User: A proline on a helix marks this site on a substrate binding domain-containing protein from Photobacterium damselae, and I have a nanobody design for it.

Target: MNWSHHPKFLAQYPEVKVEIELENRMVDINSENIDLGIRIGRPVDSGLHARMLLPNQTWLCASPTYLANSEPLNSPHDLENHNCLLLNNDRQKVYWYFNNGKQCLRVSVAGNITSKGGTPLVEAAIAHGGVVLMSNWMMVDLVKEGKLIRCLPNWHSSLHEGSSGEIYAVYSGSKFPRPALRAFIDFLVAEINNIDLSL

Starting nanobody: DVQLVESGGGLVQAGGSLGLSCAASGTIFRILAMGWYRQAPGKQREMVATSTNSGEINYADSAKGRFTISRDNAKNTVYLQMNSLKPEDTAVYYCNYLIRNRDGTLDPYWGQGTQVTVSS

How should I read the comparisons?

Expert: Structures and outcomes alike are computed, so each statement about binding is a prediction from a modelled interface, not a measurement. Every design is compared with the parent, the best so far. Edits are in the nanobody, and numbering is sequential along each chain, without an antibody scheme.

User: What does Leu32Asp + Ala33Glu do in CDR1?

Expert: Predicted affinity decreases sharply, and no reliable pose emerges. In the parent, Leu32 rests on the target's Ile149 and Ala33 on its Pro64. Burying acids against these nonpolar residues is probably costly, though neither edit is tested alone.

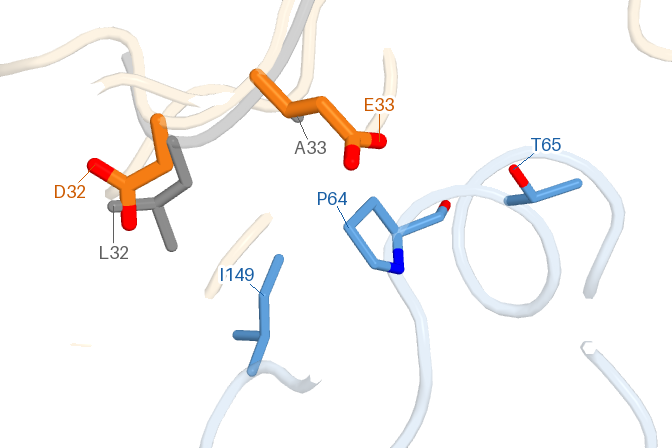
Leu32Asp + Ala33Glu laid onto the parent's pose near Pro64, Thr65 and Ile149, with old side chains gray, new ones orange and target residues blue. These views use one predicted model apiece and draw its polar contacts as dashes; the text follows the consensus of the predictions, so the two can differ.

User: And Arg100Phe + Thr105Ser in CDR3?

Expert: This design scores far below the parent and cannot be placed with confidence. Arg100 normally hydrogen-bonds to the backbone of target Arg150 and lies against Pro153, while Thr105 touches target Asn74. Phenylalanine's ring cannot make that bond and serine lacks threonine's methyl, so either could matter.

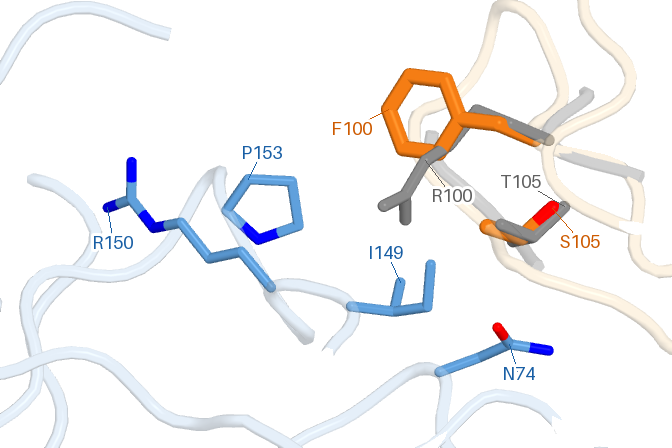
Arg100Phe + Thr105Ser with target Asn74, Ile149, Arg150 and Pro153.

User: What about Leu98Ala, also in CDR3?

Expert: The modelled interface deteriorates badly, leaving the pose uncertain. Leu98 covers the target's helical Pro64, Leu67 and Ala68, a nonpolar patch that alanine is probably too short to fill.

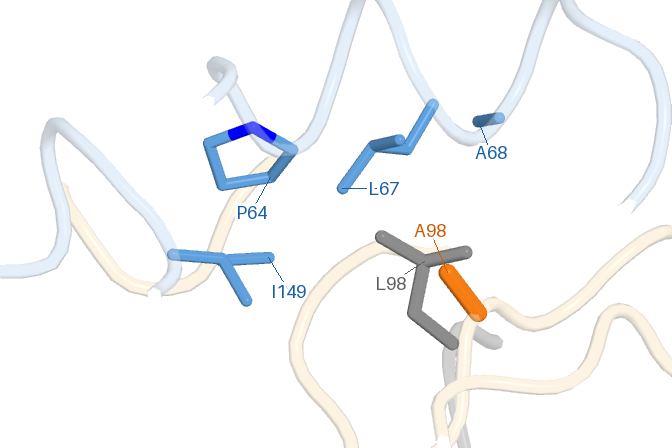
Leu98Ala with target Pro64, Leu67, Ala68 and Ile149.

User: How does Thr105Pro fare?

Expert: The modelled interaction gets much weaker, with no dependable pose. Thr105 sits against target Asn74, to which the neighbouring Leu106 backbone and Asp107 hydrogen-bond. Proline may distort this stretch of loop.

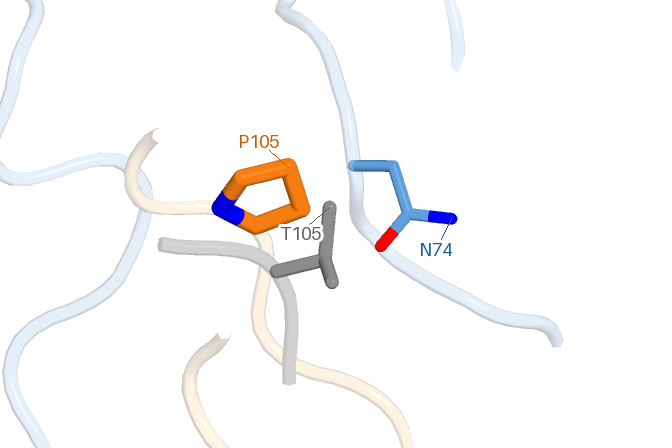
Thr105Pro beside target Asn74.

User: What happens with Glu56Asn + Leu98Phe?

Expert: Predicted affinity decreases steeply, and the binding position is unresolved. Glu56 in CDR2 gives up its charge beside target Lys147, while phenylalanine may crowd the helix patch that Leu98 fits. Their effects cannot be separated.

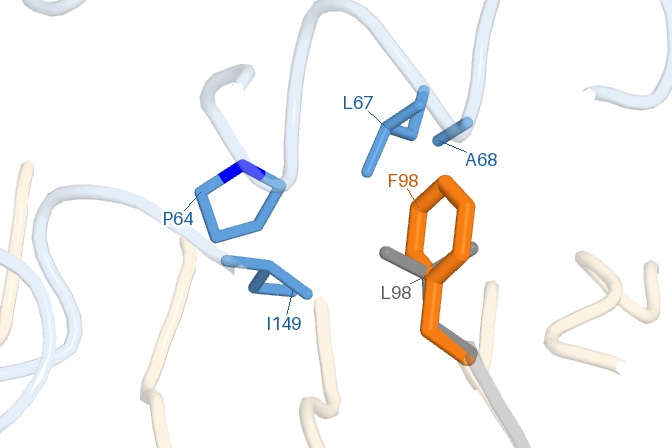
Leu98Phe laid onto the parent's pose near target Pro64, Leu67, Ala68 and Ile149.

User: And Ser54Asp + Asp103Gln?

Expert: The pair scores far below the parent, without a trustworthy pose. Ser54 in CDR2 hydrogen-bonds to the target backbone at Lys144, Glu145 and Gly146, whereas Asp103 in CDR3 only grazes target Asn154. Aspartate lacks serine's hydroxyl donor and may repel Glu145, making it the likelier, though unproven, cause.

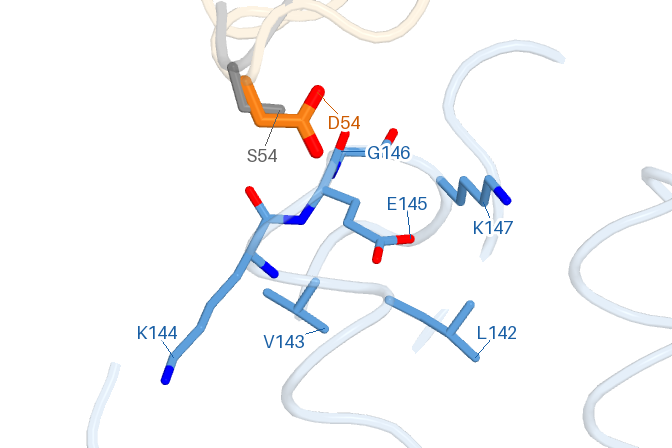
Ser54Asp laid onto the parent's pose near target Leu142 through Lys147.

User: What does Asn58Leu + Gly104Lys do?

Expert: The modelled interface improves greatly, and this becomes the parent. In CDR2, Asn58 has no lasting contact, but Leu58 meets target Thr65. In CDR3, Gly104 only brushes target Asn154, whereas Lys104 lies along both Pro153 and Asn154.

The pose also shifts. Framework Tyr37 gains hydrogen bonds to target Asn69 and the Ala68 backbone, and Thr52 moves from target Gly146 to Pro64. Met47 leaves target Thr65, and Ser54 loses its bond to target Lys144. Added packing plausibly helps, but neither edit can take the credit alone.

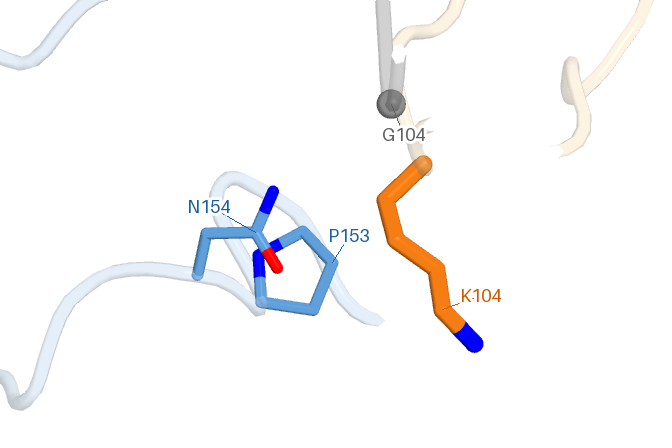
Gly104Lys with target Pro153 and Asn154.

User: How about Ala33Leu?

Expert: Predicted affinity increases, so the edit is carried forward. In the shifted pose, Ala33 hardly reaches target Pro64 and Ala68, while leucine nestles against both, and Leu98 gains contact with Pro64. Better nonpolar filling apparently outweighs the loss of Tyr37's bond and Leu98's contact to target Ala68, and of Thr52's contact to target Thr65.

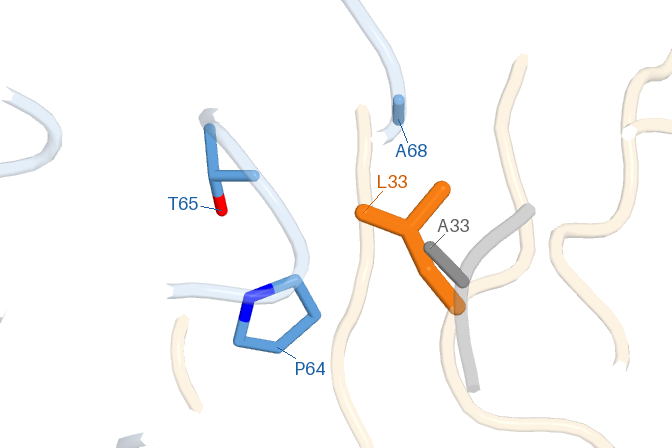
Ala33Leu with target Pro64, Thr65 and Ala68.

User: And Thr105Phe?

Expert: The modelled interaction gets far weaker, and no convincing pose remains. Threonine's contact with target Asn74 is at stake again. Since proline also fares poorly, the site may prefer a compact, polar side chain.

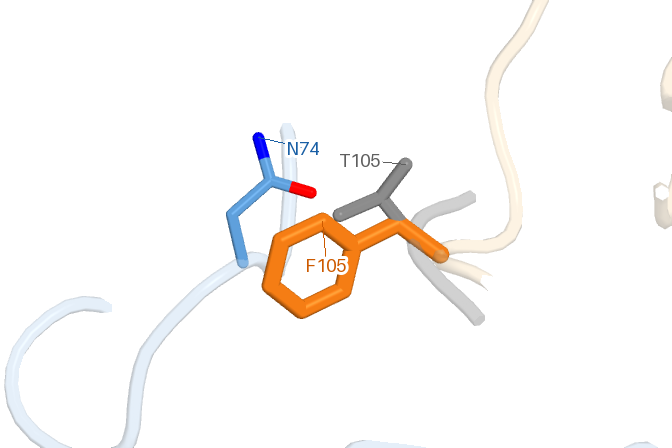
Thr105Phe beside target Asn74.

User: What about Leu32Phe?

Expert: It scores far below the parent, with no settled pose. Phenylalanine is nonpolar too, so leucine's fit against target Ile149 may depend on shape as well.

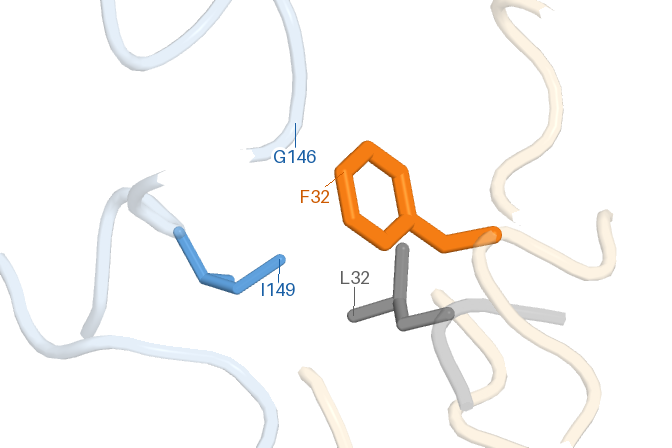
Leu32Phe with target Gly146 and Ile149.

User: How does Lys104Leu compare?

Expert: Predicted affinity is essentially unchanged, and the parent keeps lysine. Both side chains rest on target Pro153, suggesting that the positive charge is dispensable. Elsewhere, Asn96 and Leu98 gain contact with target Ala68, while hydrogen bonds disappear from Tyr37 to target Asn69 and from Glu56 to target Thr65 and His128.

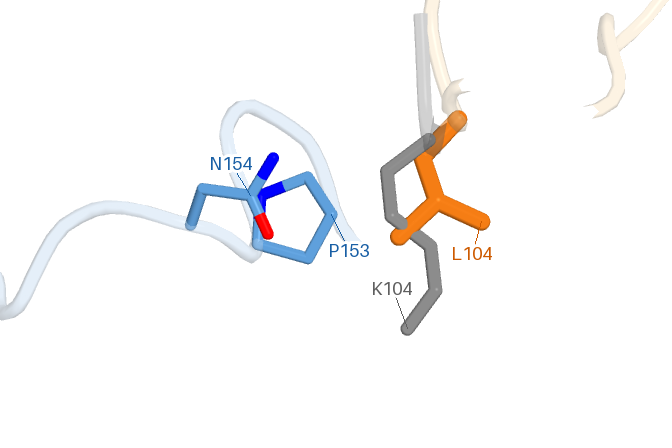
Lys104Leu with target Pro153 and Asn154.

User: And Arg100Lys?

Expert: The modelled interface deteriorates. Arginine's bond to the backbone of target Arg150 goes, lysine finds no steady partner, and Thr52 slips off target Pro64. With charge preserved, arginine's reach and hydrogen-bonding geometry seem to be what counts.

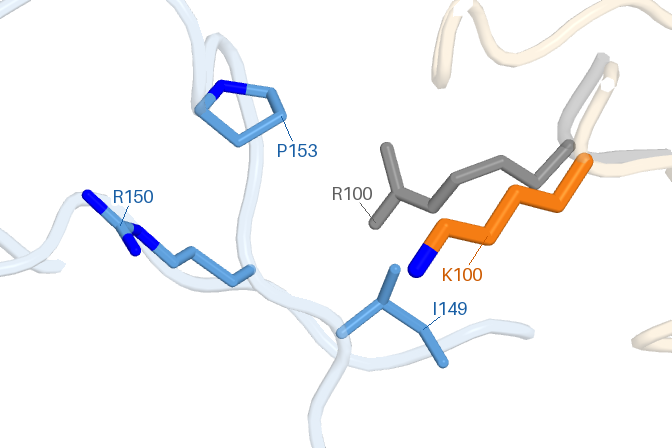
Arg100Lys with target Ile149, Arg150 and Pro153.

User: What happens with Leu32Tyr + Asp103Tyr?

Expert: The modelled interaction gets weaker. Tyr32 still lies against target Ile149, and Tyr103, like the aspartate, only skims target Asn154. These contacts explain neither the decline nor why it is milder than with Leu32Phe.

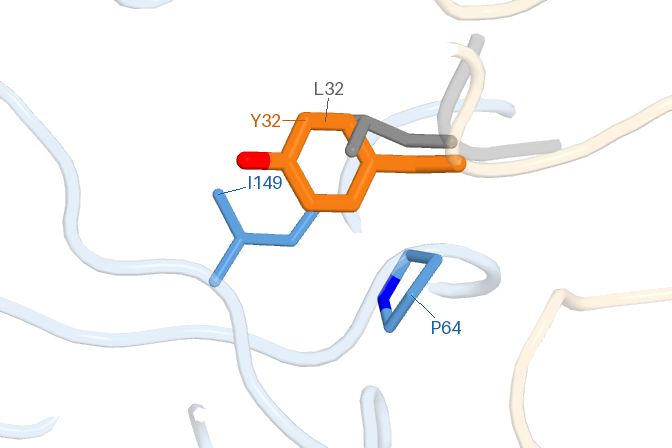
Leu32Tyr with target Pro64 and Ile149.

User: And Leu32Asn?

Expert: Predicted affinity decreases markedly, and the pose is in doubt. Asparagine is close to leucine in size, but its polar amide is probably a poor partner for target Ile149.

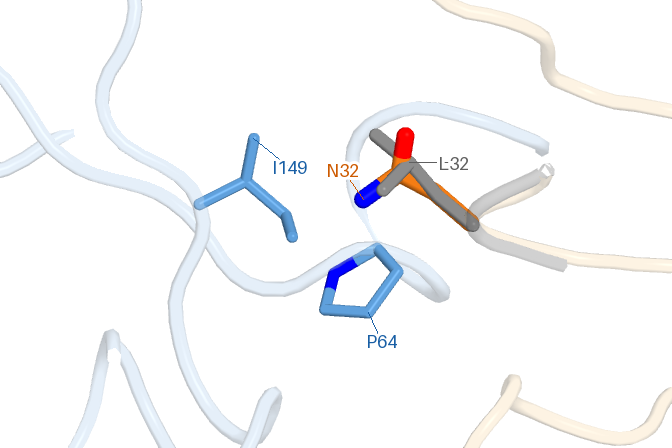
Leu32Asn laid onto the parent's pose near target Pro64 and Ile149.

User: What does Pro108Lys do in CDR3?

Expert: It scores above the parent and replaces it. Proline has no consistent target contact, whereas lysine lies against target Ala68 and hydrogen-bonds to the backbone of Ala68 and Ser70. Its amine likely suits the free carbonyls near the helix end, offsetting Asp107's lost bond to target Asn74.

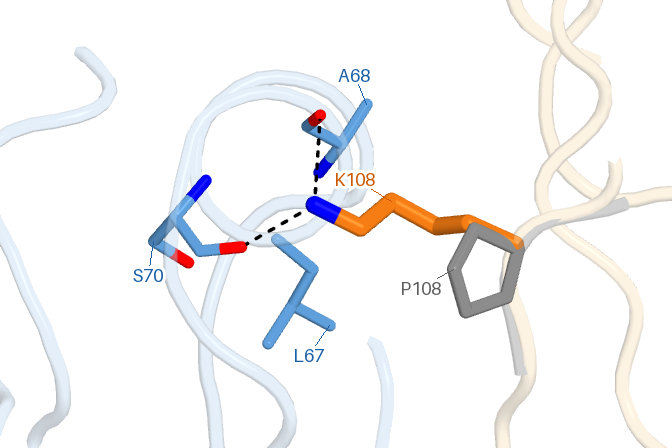
Pro108Lys with target Leu67, Ala68 and Ser70.

User: How about Leu32Arg + Lys108Leu?

Expert: The modelled interface deteriorates severely, with no credible pose, so the parent stays. Arginine brings a charge to target Ile149, and leucine cannot make lysine's side-chain bonds to the target backbone at Ala68 and Ser70. Either could be responsible.

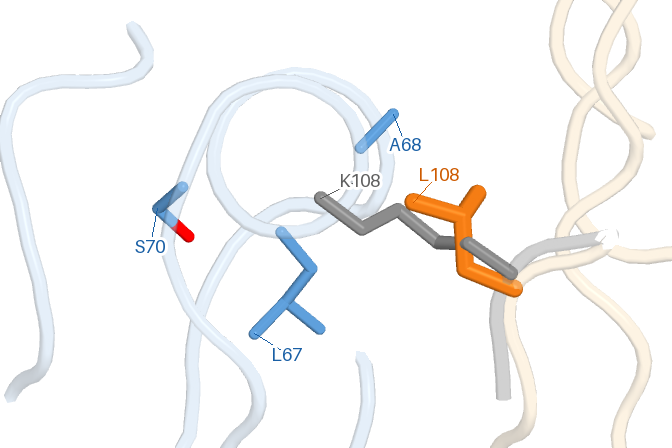
Lys108Leu laid onto the parent's pose near target Leu67, Ala68 and Ser70.

User: Which design is best overall?

Expert: The one carrying Ala33Leu + Asn58Leu + Gly104Lys + Pro108Lys scores far above the start and has a confidently predicted interface.

Final nanobody: DVQLVESGGGLVQAGGSLGLSCAASGTIFRILLMGWYRQAPGKQREMVATSTNSGEILYADSAKGRFTISRDNAKNTVYLQMNSLKPEDTAVYYCNYLIRNRDKTLDKYWGQGTQVTVSS

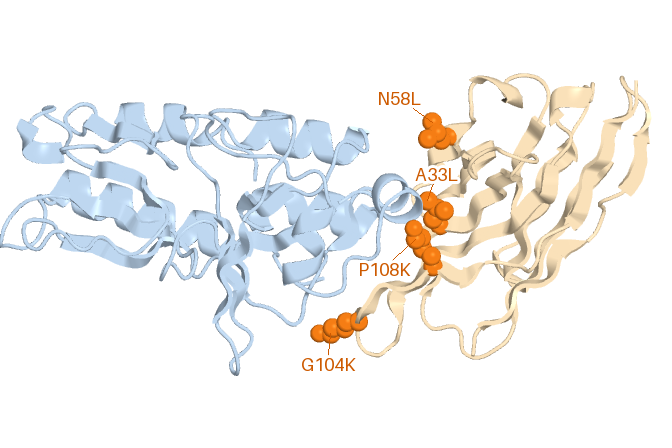
The final complex, with the target pale blue, the nanobody pale orange and side chains differing from the start as orange spheres.

User: What does this target want from a binder?

Expert: The predictions favor a core of leucines: Leu33 and Leu98 on the target helix around Pro64, and Leu32, alongside Leu106, on target Ile149. Around them, they favor long hydrogen-bond donors that reach the target backbone, Arg100 to Arg150 and Lys108 to Ala68 and Ser70. Thr105 is best kept beside target Asn74, while position 104 accepts lysine or leucine against target Pro153. Tyr37 and Glu56 add hydrogen bonds, though a design without these scores similarly. Leu58 has no steady contact in the final model, so its contribution is uncertain.

The predictions argue against polar or aromatic replacements for Leu32, shrinking Leu98, proline or phenylalanine at 105, and lysine at 100. Acids at 33 and 54 and phenylalanine at 98 also look unfavorable, but only on the evidence of paired edits.